# Designing a minibinder against a bacterial DUF4440 protein

The target is a bacterial protein containing a DUF4440 domain, a domain of unknown function. The sequence used here may cover only part of the full protein.

Target sequence: MTRVTVAALSLVLGTALLAHAQESGLESTIARFAASWNRGDAGTIASFVASAGVSLELDDGPAGPLGSRQAAAALRRMFEGHETVSVRPGTVRIVGGAPQRAYGQLDWRVRARGTTVTERRTVFIALVREPAGWRITHIRLLR

The site lies mostly on β-strands. Aromatic and aliphatic side chains (V95, Y103, F124, A126 and L142) share this surface with H138 and several arginines, including R93, R101, R120 and R140. The binder is a helical protein of 89 residues.

Starting binder sequence: EDEEEEKEEEEAAFFLEMMFFEAPELGVGEEAREDLEEFRELFESGNEEAKEFLASFLKENKELEEENPEEFFKKFLPEMKEFLKKLNQ

At the start, binder helix 1 supplies most of the interface. Its F14, M18 and F21 rest on the strands, while E6 and E10 form salt bridges with target R120, E17 with R140, and E22 and E25 with R101. From helices 2 and 3, binder E44 reaches target R140 and binder E65 reaches target R93.

All structures and binding effects here are computed rather than measured, and could be wrong. Each round mutates the working design, meaning the best design so far, and is judged against it.

## Round 1: E22→A, E44→A and E65→H

The calculation strongly disfavors these mutations, and the starting sequence remains the working design. Each removes a glutamate paired with a target arginine: R101, R140 and R93, respectively. Binder E22 also gives up a hydrogen bond to target Y103 and contact with V95. The mutant cannot be placed reliably on the target. Lost charge pairing is a plausible cause, but no single mutation can be blamed.

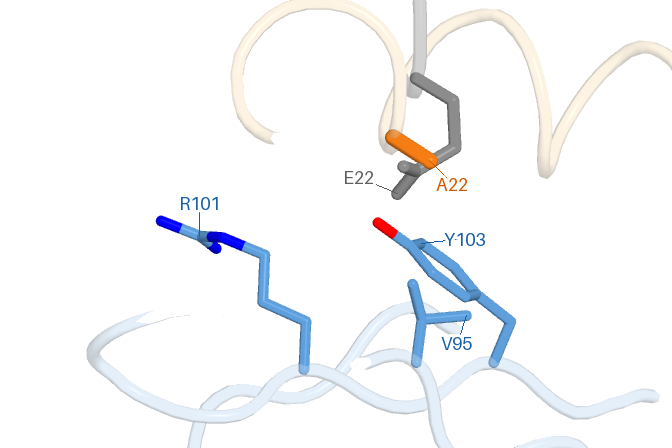
Binder E22→A beside target V95, R101 and Y103, with the old side chain in gray, the new one in orange and target residues in blue. Here and below, any dashes link polar atoms that lie close in one sampled model; the discussion ignores those that don't recur across predictions.

## Round 2: E22→D

This mutation is predicted to be deleterious and is not kept. Aspartate has the same charge as glutamate but is one methylene shorter. It retains the salt bridge to target R101 and the hydrogen bond to Y103, yet no longer reaches V95, and binder E25 loses its own bridge to R101. Side-chain length therefore seems to matter here as well as charge.

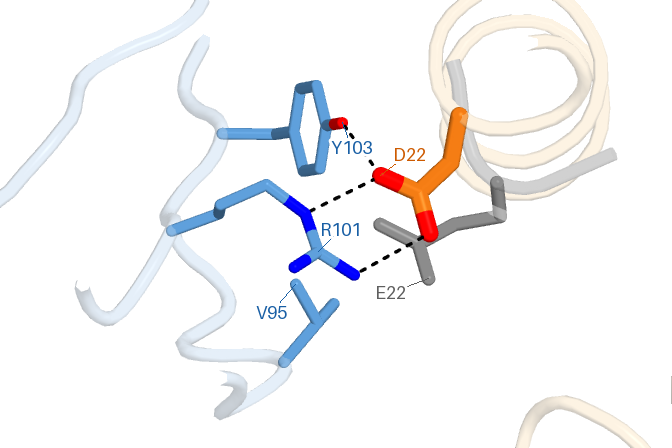
Binder E22→D with target V95, R101 and Y103.

## Round 3: R40→Y

The predicted effect is neutral, so the working design stays as it is. Binder R40, on helix 2, sits near the like charge of target R140. Tyrosine removes that potential repulsion but only grazes R140. Elsewhere, binder M18 gains contact with target F124, and binder E25 again loses its bridge to R101, which suggests that this bridge alone does not explain round 2.

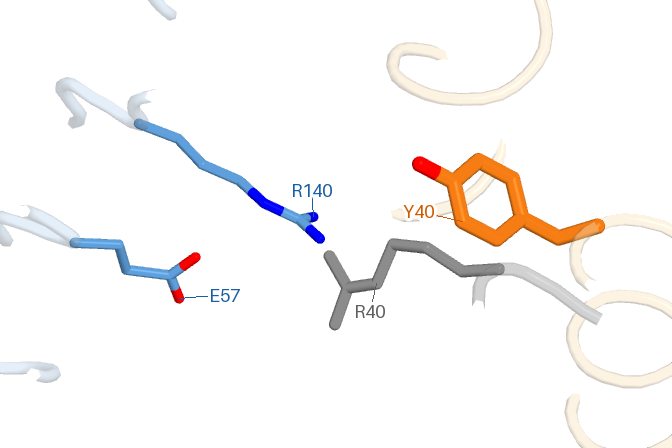
Binder R40→Y with target E57 and R140.

## Round 4: E22→Y and R40→K

This pair is disfavored by the calculation and set aside. Binder Y22 lies against target V95, G96 and Y103, but lacks glutamate's salt bridge to R101 and hydrogen bond to Y103. Binder K40 still holds a positive charge near target R140. The lost polar interactions at position 22 are the likelier cause, although the two mutations are not tested separately.

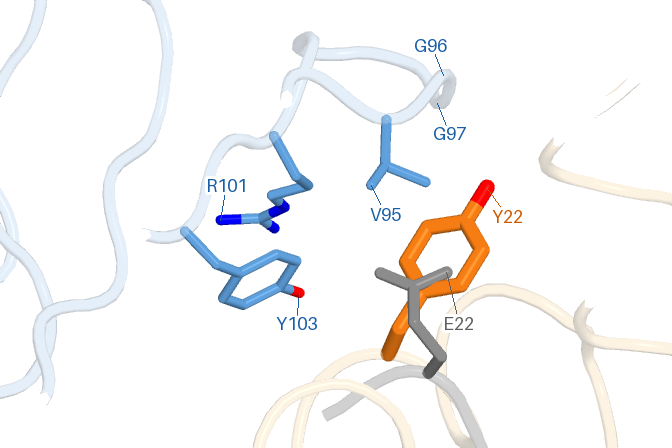
Binder E22→Y with target V95, G96, G97, R101 and Y103.

## Round 5: E9→W and F21→Y

Together these are predicted to be harmless, but they bring no gain and are not adopted. Binder position 9 has no persistent target contact with either side chain. At position 21, tyrosine keeps phenylalanine's contacts with target Y103, F124 and H138 while losing A126. Binder E17 also comes near the like charge of target E57. The added hydroxyl appears to be tolerated without finding a useful partner.

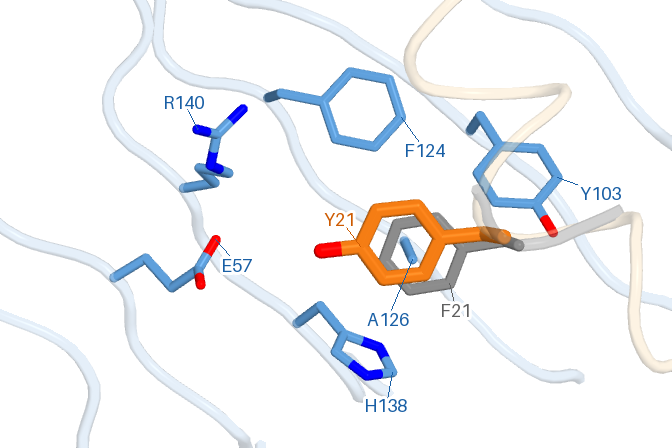
Binder F21→Y with target E57, Y103, F124, A126, H138 and R140.

## Round 6: E10→D, E22→G and E44→A

The combination is predicted to be very harmful and is discarded. In the working design, binder E10 pairs with target R120 while sitting near the negative D107. The mutations shorten this side chain and remove the carboxylates facing target R101 and R140. Glycine may also weaken helix 1. No dependable binding geometry emerges, as in round 1, which also replaces E22 and E44.

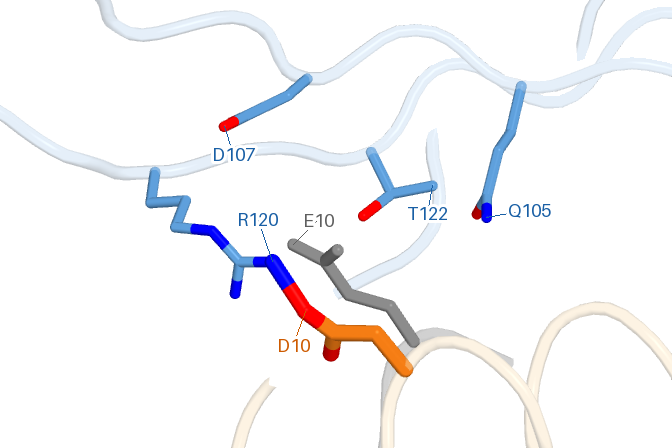
Binder E10→D with target Q105, D107, R120 and T122.

## Round 7: F21→N

The calculation favors this mutation, and N21 enters the working design. The phenylalanine ring lies against target Y103, F124, A126 and H138. The smaller asparagine keeps contact with Y103 and makes a hydrogen bond to H138. Binder E22 gains packing against target R101, while binder E17 approaches target E57.

An aromatic patch might seem to call for another ring, but histidine also offers a polar partner. Asparagine's amide probably suits that partner better than either phenylalanine or tyrosine does.

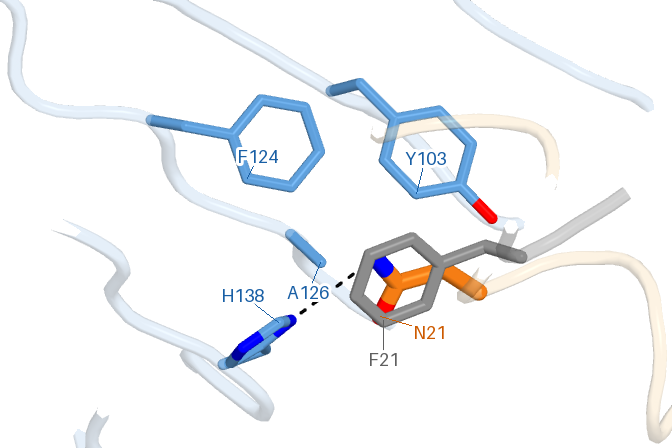
Binder F21→N with target Y103, F124, A126 and H138.

## Round 8: E10→Q, F14→R and N21→D

These mutations are strongly disfavored by the calculation, and none is retained. Binder F14 normally covers a broad patch formed by target T91, R93, Y103, G104, Q105 and F124. Arginine puts a positive charge where that ring sits, plausibly a poor match for a patch that includes R93. The other mutations neutralize binder E10, which here only brushes target Q105, and charge the residue that hydrogen-bonds to target H138. The mutant's placement is too uncertain to tell these effects apart.

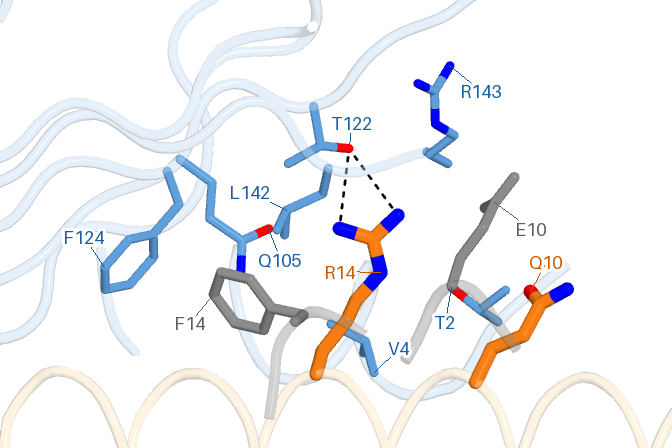
Binder F14→R and E10→Q with target T2, V4, Q105, T122, F124, L142 and R143.

## Round 9: M18→I, E44→H and P69→I

This set is predicted to be beneficial, and all three mutations are carried forward. Binder I18 keeps methionine's contacts with target R93 and Y103 but loses F124. Binder H44 gives up the salt bridge to target R140 and lightly contacts L142 and R143. On helix 4, binder I69 rests against target V95, which proline scarcely reaches.

The surroundings shift too. Binder N21 gains a hydrogen bond to target R140 as binder E17 and R40 stop packing against it. Binder E17 also moves away from target E57, and binder E65 gains a backbone hydrogen bond with target R93. The credit cannot be divided, but the E44 salt bridge is evidently dispensable in this setting.

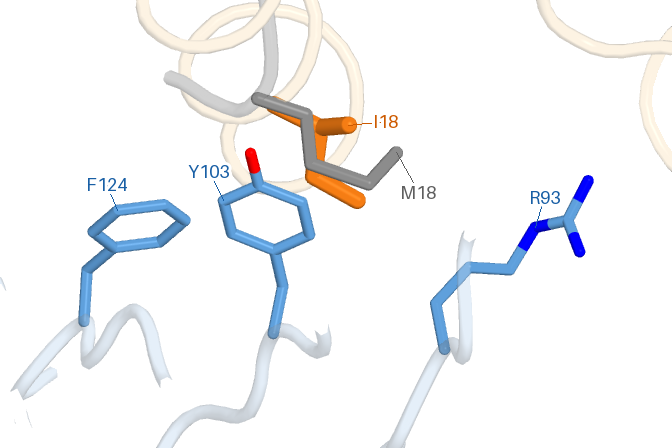
Binder M18→I with target R93, Y103 and F124.

## Round 10: E22→F

On its own, this mutation is predicted to be highly deleterious, so E22 stays. Phenylalanine can form neither the salt bridge to target R101 nor the hydrogen bond to Y103, and the calculation finds no convincing arrangement of the complex. Together with round 4, this suggests that aromatic bulk cannot replace a well-placed carboxylate here.

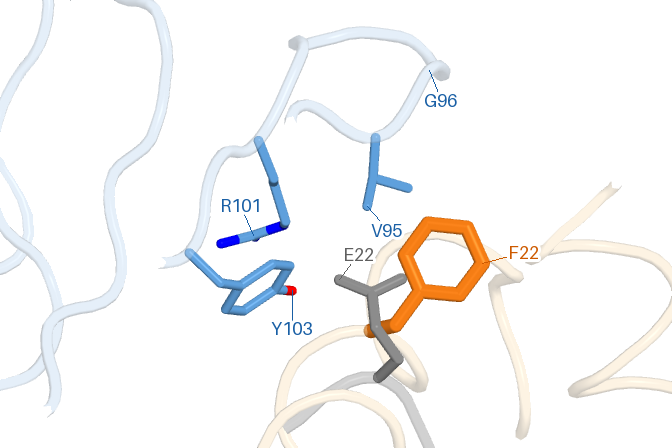
Binder E22→F with target V95, G96, R101 and Y103.

## Round 11: F20→L, E22→Q and R40→Q

The predicted effect is very harmful, and the working design is unchanged. Binder Q22 has glutamate's length and still hydrogen-bonds to target Y103, but loses its hold on R101. Binder L20 drops phenylalanine's faint contact with target R140. Binder Q40 escapes the like charge of R140, but forfeits the salt bridge that R40 now makes with target E57. The hydrogen bonds from binder N21 to R140 and from the E65 backbone to R93 also disappear, leaving several possible causes.

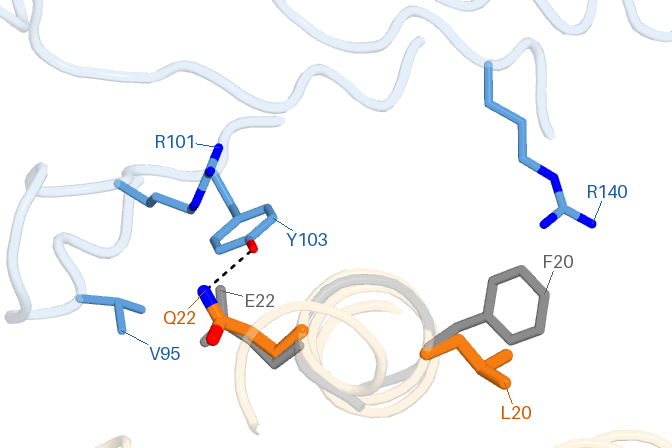
Binder E22→Q and F20→L with target V95, R101, Y103 and R140.

## Round 12: F20→M and E22→Q

The calculation strongly disfavors this pair, which is dropped. Binder Q22 again keeps target Y103 and loses R101, binder M20 makes no lasting contact, and binder N21 loses its hydrogen bond to target R140. Because R40 is intact, replacing it is not necessary for a large penalty. The missing charge at position 22 is the leading suspect, though both glutamine variants also lack F20.

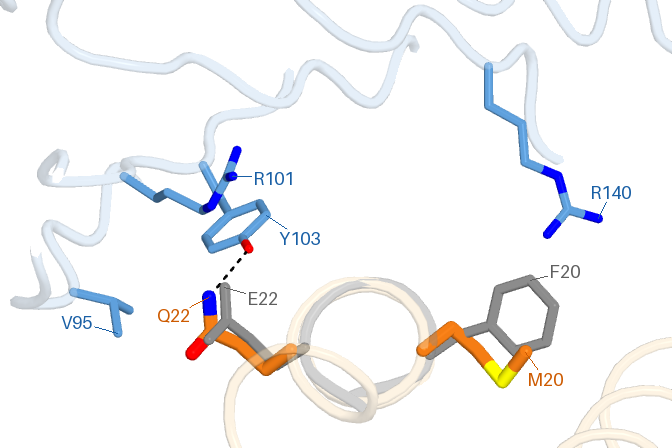
Binder E22→Q and F20→M with target V95, R101, Y103 and R140.

## Round 13: A13→L, E17→R and N21→D

A strongly deleterious effect is predicted, and the mutations are rejected. Binder R17 still lies against target F124 and L142 and gains a hydrogen bond to Q105, but the charge reversal ends its salt bridge with R140. Binder D21 pairs with R140 instead, losing asparagine's hydrogen bonds to H138 and R140. Binder L13 lacks even alanine's slight contact with target L142.

Binder R40 also loses its bridge to target E57, and the E65 backbone loses its bond to target R93. A replacement salt bridge does not appear to make up for this disruption.

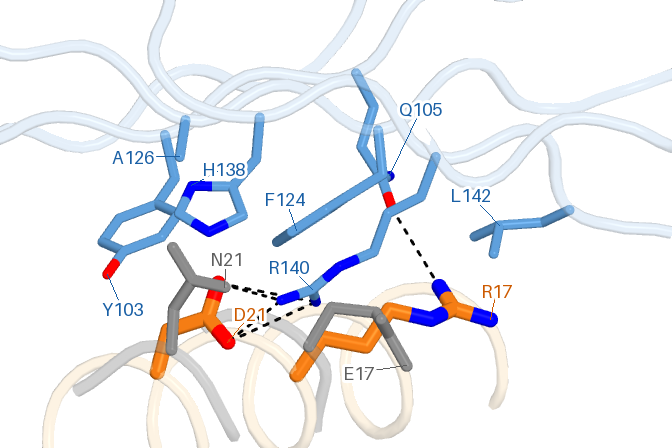
Binder E17→R and N21→D with target Y103, Q105, F124, A126, H138, R140 and L142.

## Round 14: E17→D and N21→L

These two are predicted to be very harmful and are not carried forward. The shorter binder D17 keeps the bridge to target R140 and contact with F124, but falls short of L142. Binder L21 nestles against target Y103, F124 and H138, yet its side chain cannot hydrogen-bond. The E65 backbone bond to target R93 is lost as well. The result fits a preference for an amide at position 21, although the shorter acid at 17 may contribute.

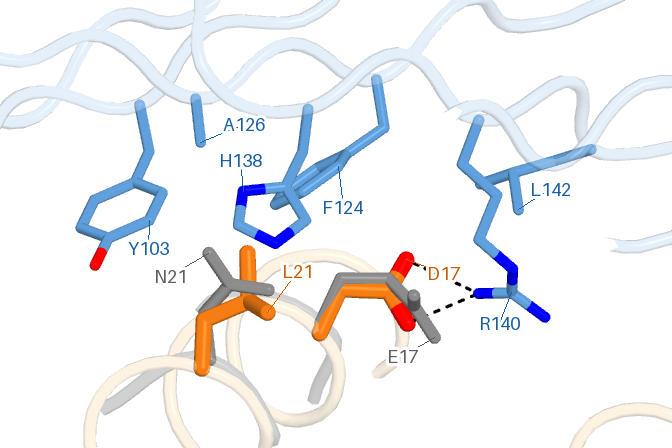
Binder N21→L and E17→D with target Y103, F124, A126, H138, R140 and L142.

## Round 15: A13→Q and E25→Y

This pair is predicted to be helpful, and both mutations join the working design. Binder Q13 extends far enough to rest against target L142, which alanine only skims. Binder E25 by now contacts target R101 without a salt bridge, so tyrosine preserves the contact at no cost in ion pairing. An aromatic ring can sit favorably against arginine's flat guanidinium group, but either mutation could account for the gain.

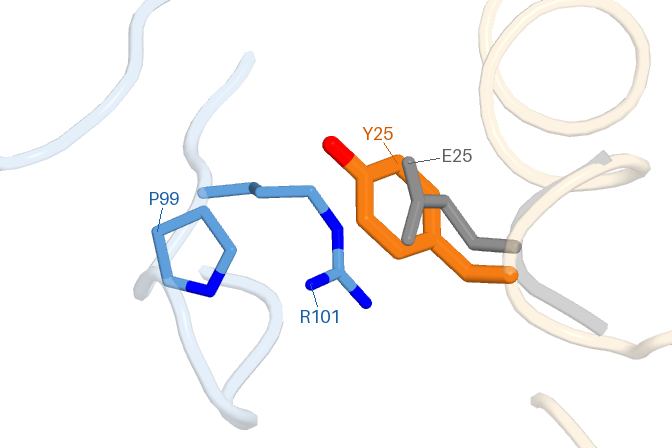
Binder E25→Y with target P99 and R101.

## Round 16: Q13→I, F14→H and E66→W

The set is disfavored by the calculation and is not adopted. Binder I13 trades glutamine's packing against target L142 for glancing contacts. The smaller, more polar H14 keeps most of phenylalanine's neighbors but loses target F124. On helix 3, binder W66 makes fuller contact with target R93 than glutamate does, while adjacent E65 loses both its salt bridge and its backbone hydrogen bond to that arginine.

Binder I18, F20 and H44 gain packing against target F124, R140 and L142, respectively. These additions apparently do not offset the losses.

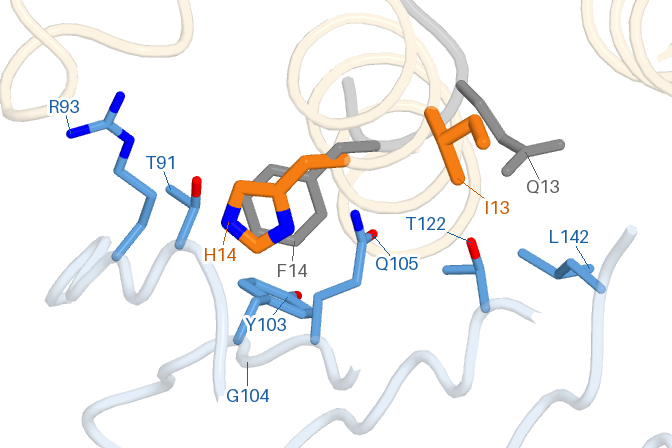
Binder F14→H and Q13→I with target T91, R93, Y103, G104, Q105, T122 and L142.

## The resulting design

The best design overall comes from round 15 and carries A13→Q, M18→I, F21→N, E25→Y, E44→H and P69→I. The calculation strongly favors it over the starting binder and models its interface with confidence.

Final binder sequence: EDEEEEKEEEEAQFFLEIMFNEAPYLGVGEEAREDLEEFRELFHSGNEEAKEFLASFLKENKELEEENIEEFFKKFLPEMKEFLKKLNQ

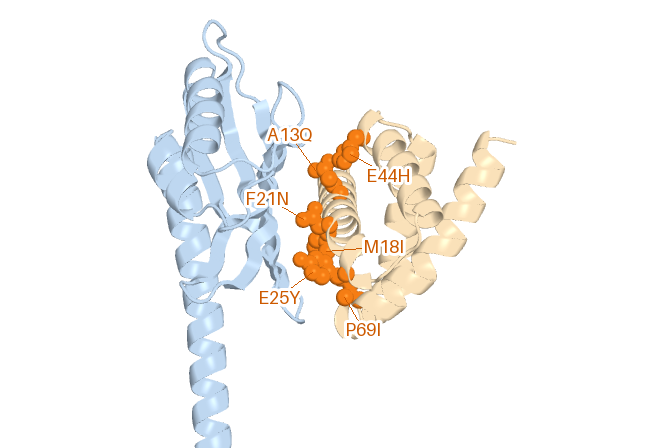
The whole final complex, with the target in pale blue, the binder in pale orange and side chains that differ from the start as orange spheres.

## What this target wants from a binder

The predictions favor a helix that lays nonpolar side chains across the strands and meets the surrounding arginines with glutamates. The clearest preferences are at binder positions 22 and 21. Position 22 needs glutamate's charge and reach to engage target R101, Y103 and V95. Position 21 does best with asparagine, a small neutral residue that hydrogen-bonds to target H138 and R140.

With evidence only from combined mutations, the predictions also favor binder F14 over the patch around target Y103 and F124, and binder E17 against F124, L142 and R140. Binder I18 beside target R93 and Y103, Q13 beside L142 and Y25 beside R101 all arrive in favored combinations, as do H44 and I69. At the edges, binder E6 and E10 pair with target R120, binder R40 with target E57, and binder E65 with target R93, though their individual importance is not established.

The calculations argue against shortening, neutralizing or aromatizing E22. More tentatively, they argue against arginine or histidine at position 14, arginine or aspartate at 17, and aspartate or leucine at 21. Extra packing is not predicted to help when it comes at the expense of well-placed salt bridges and hydrogen bonds.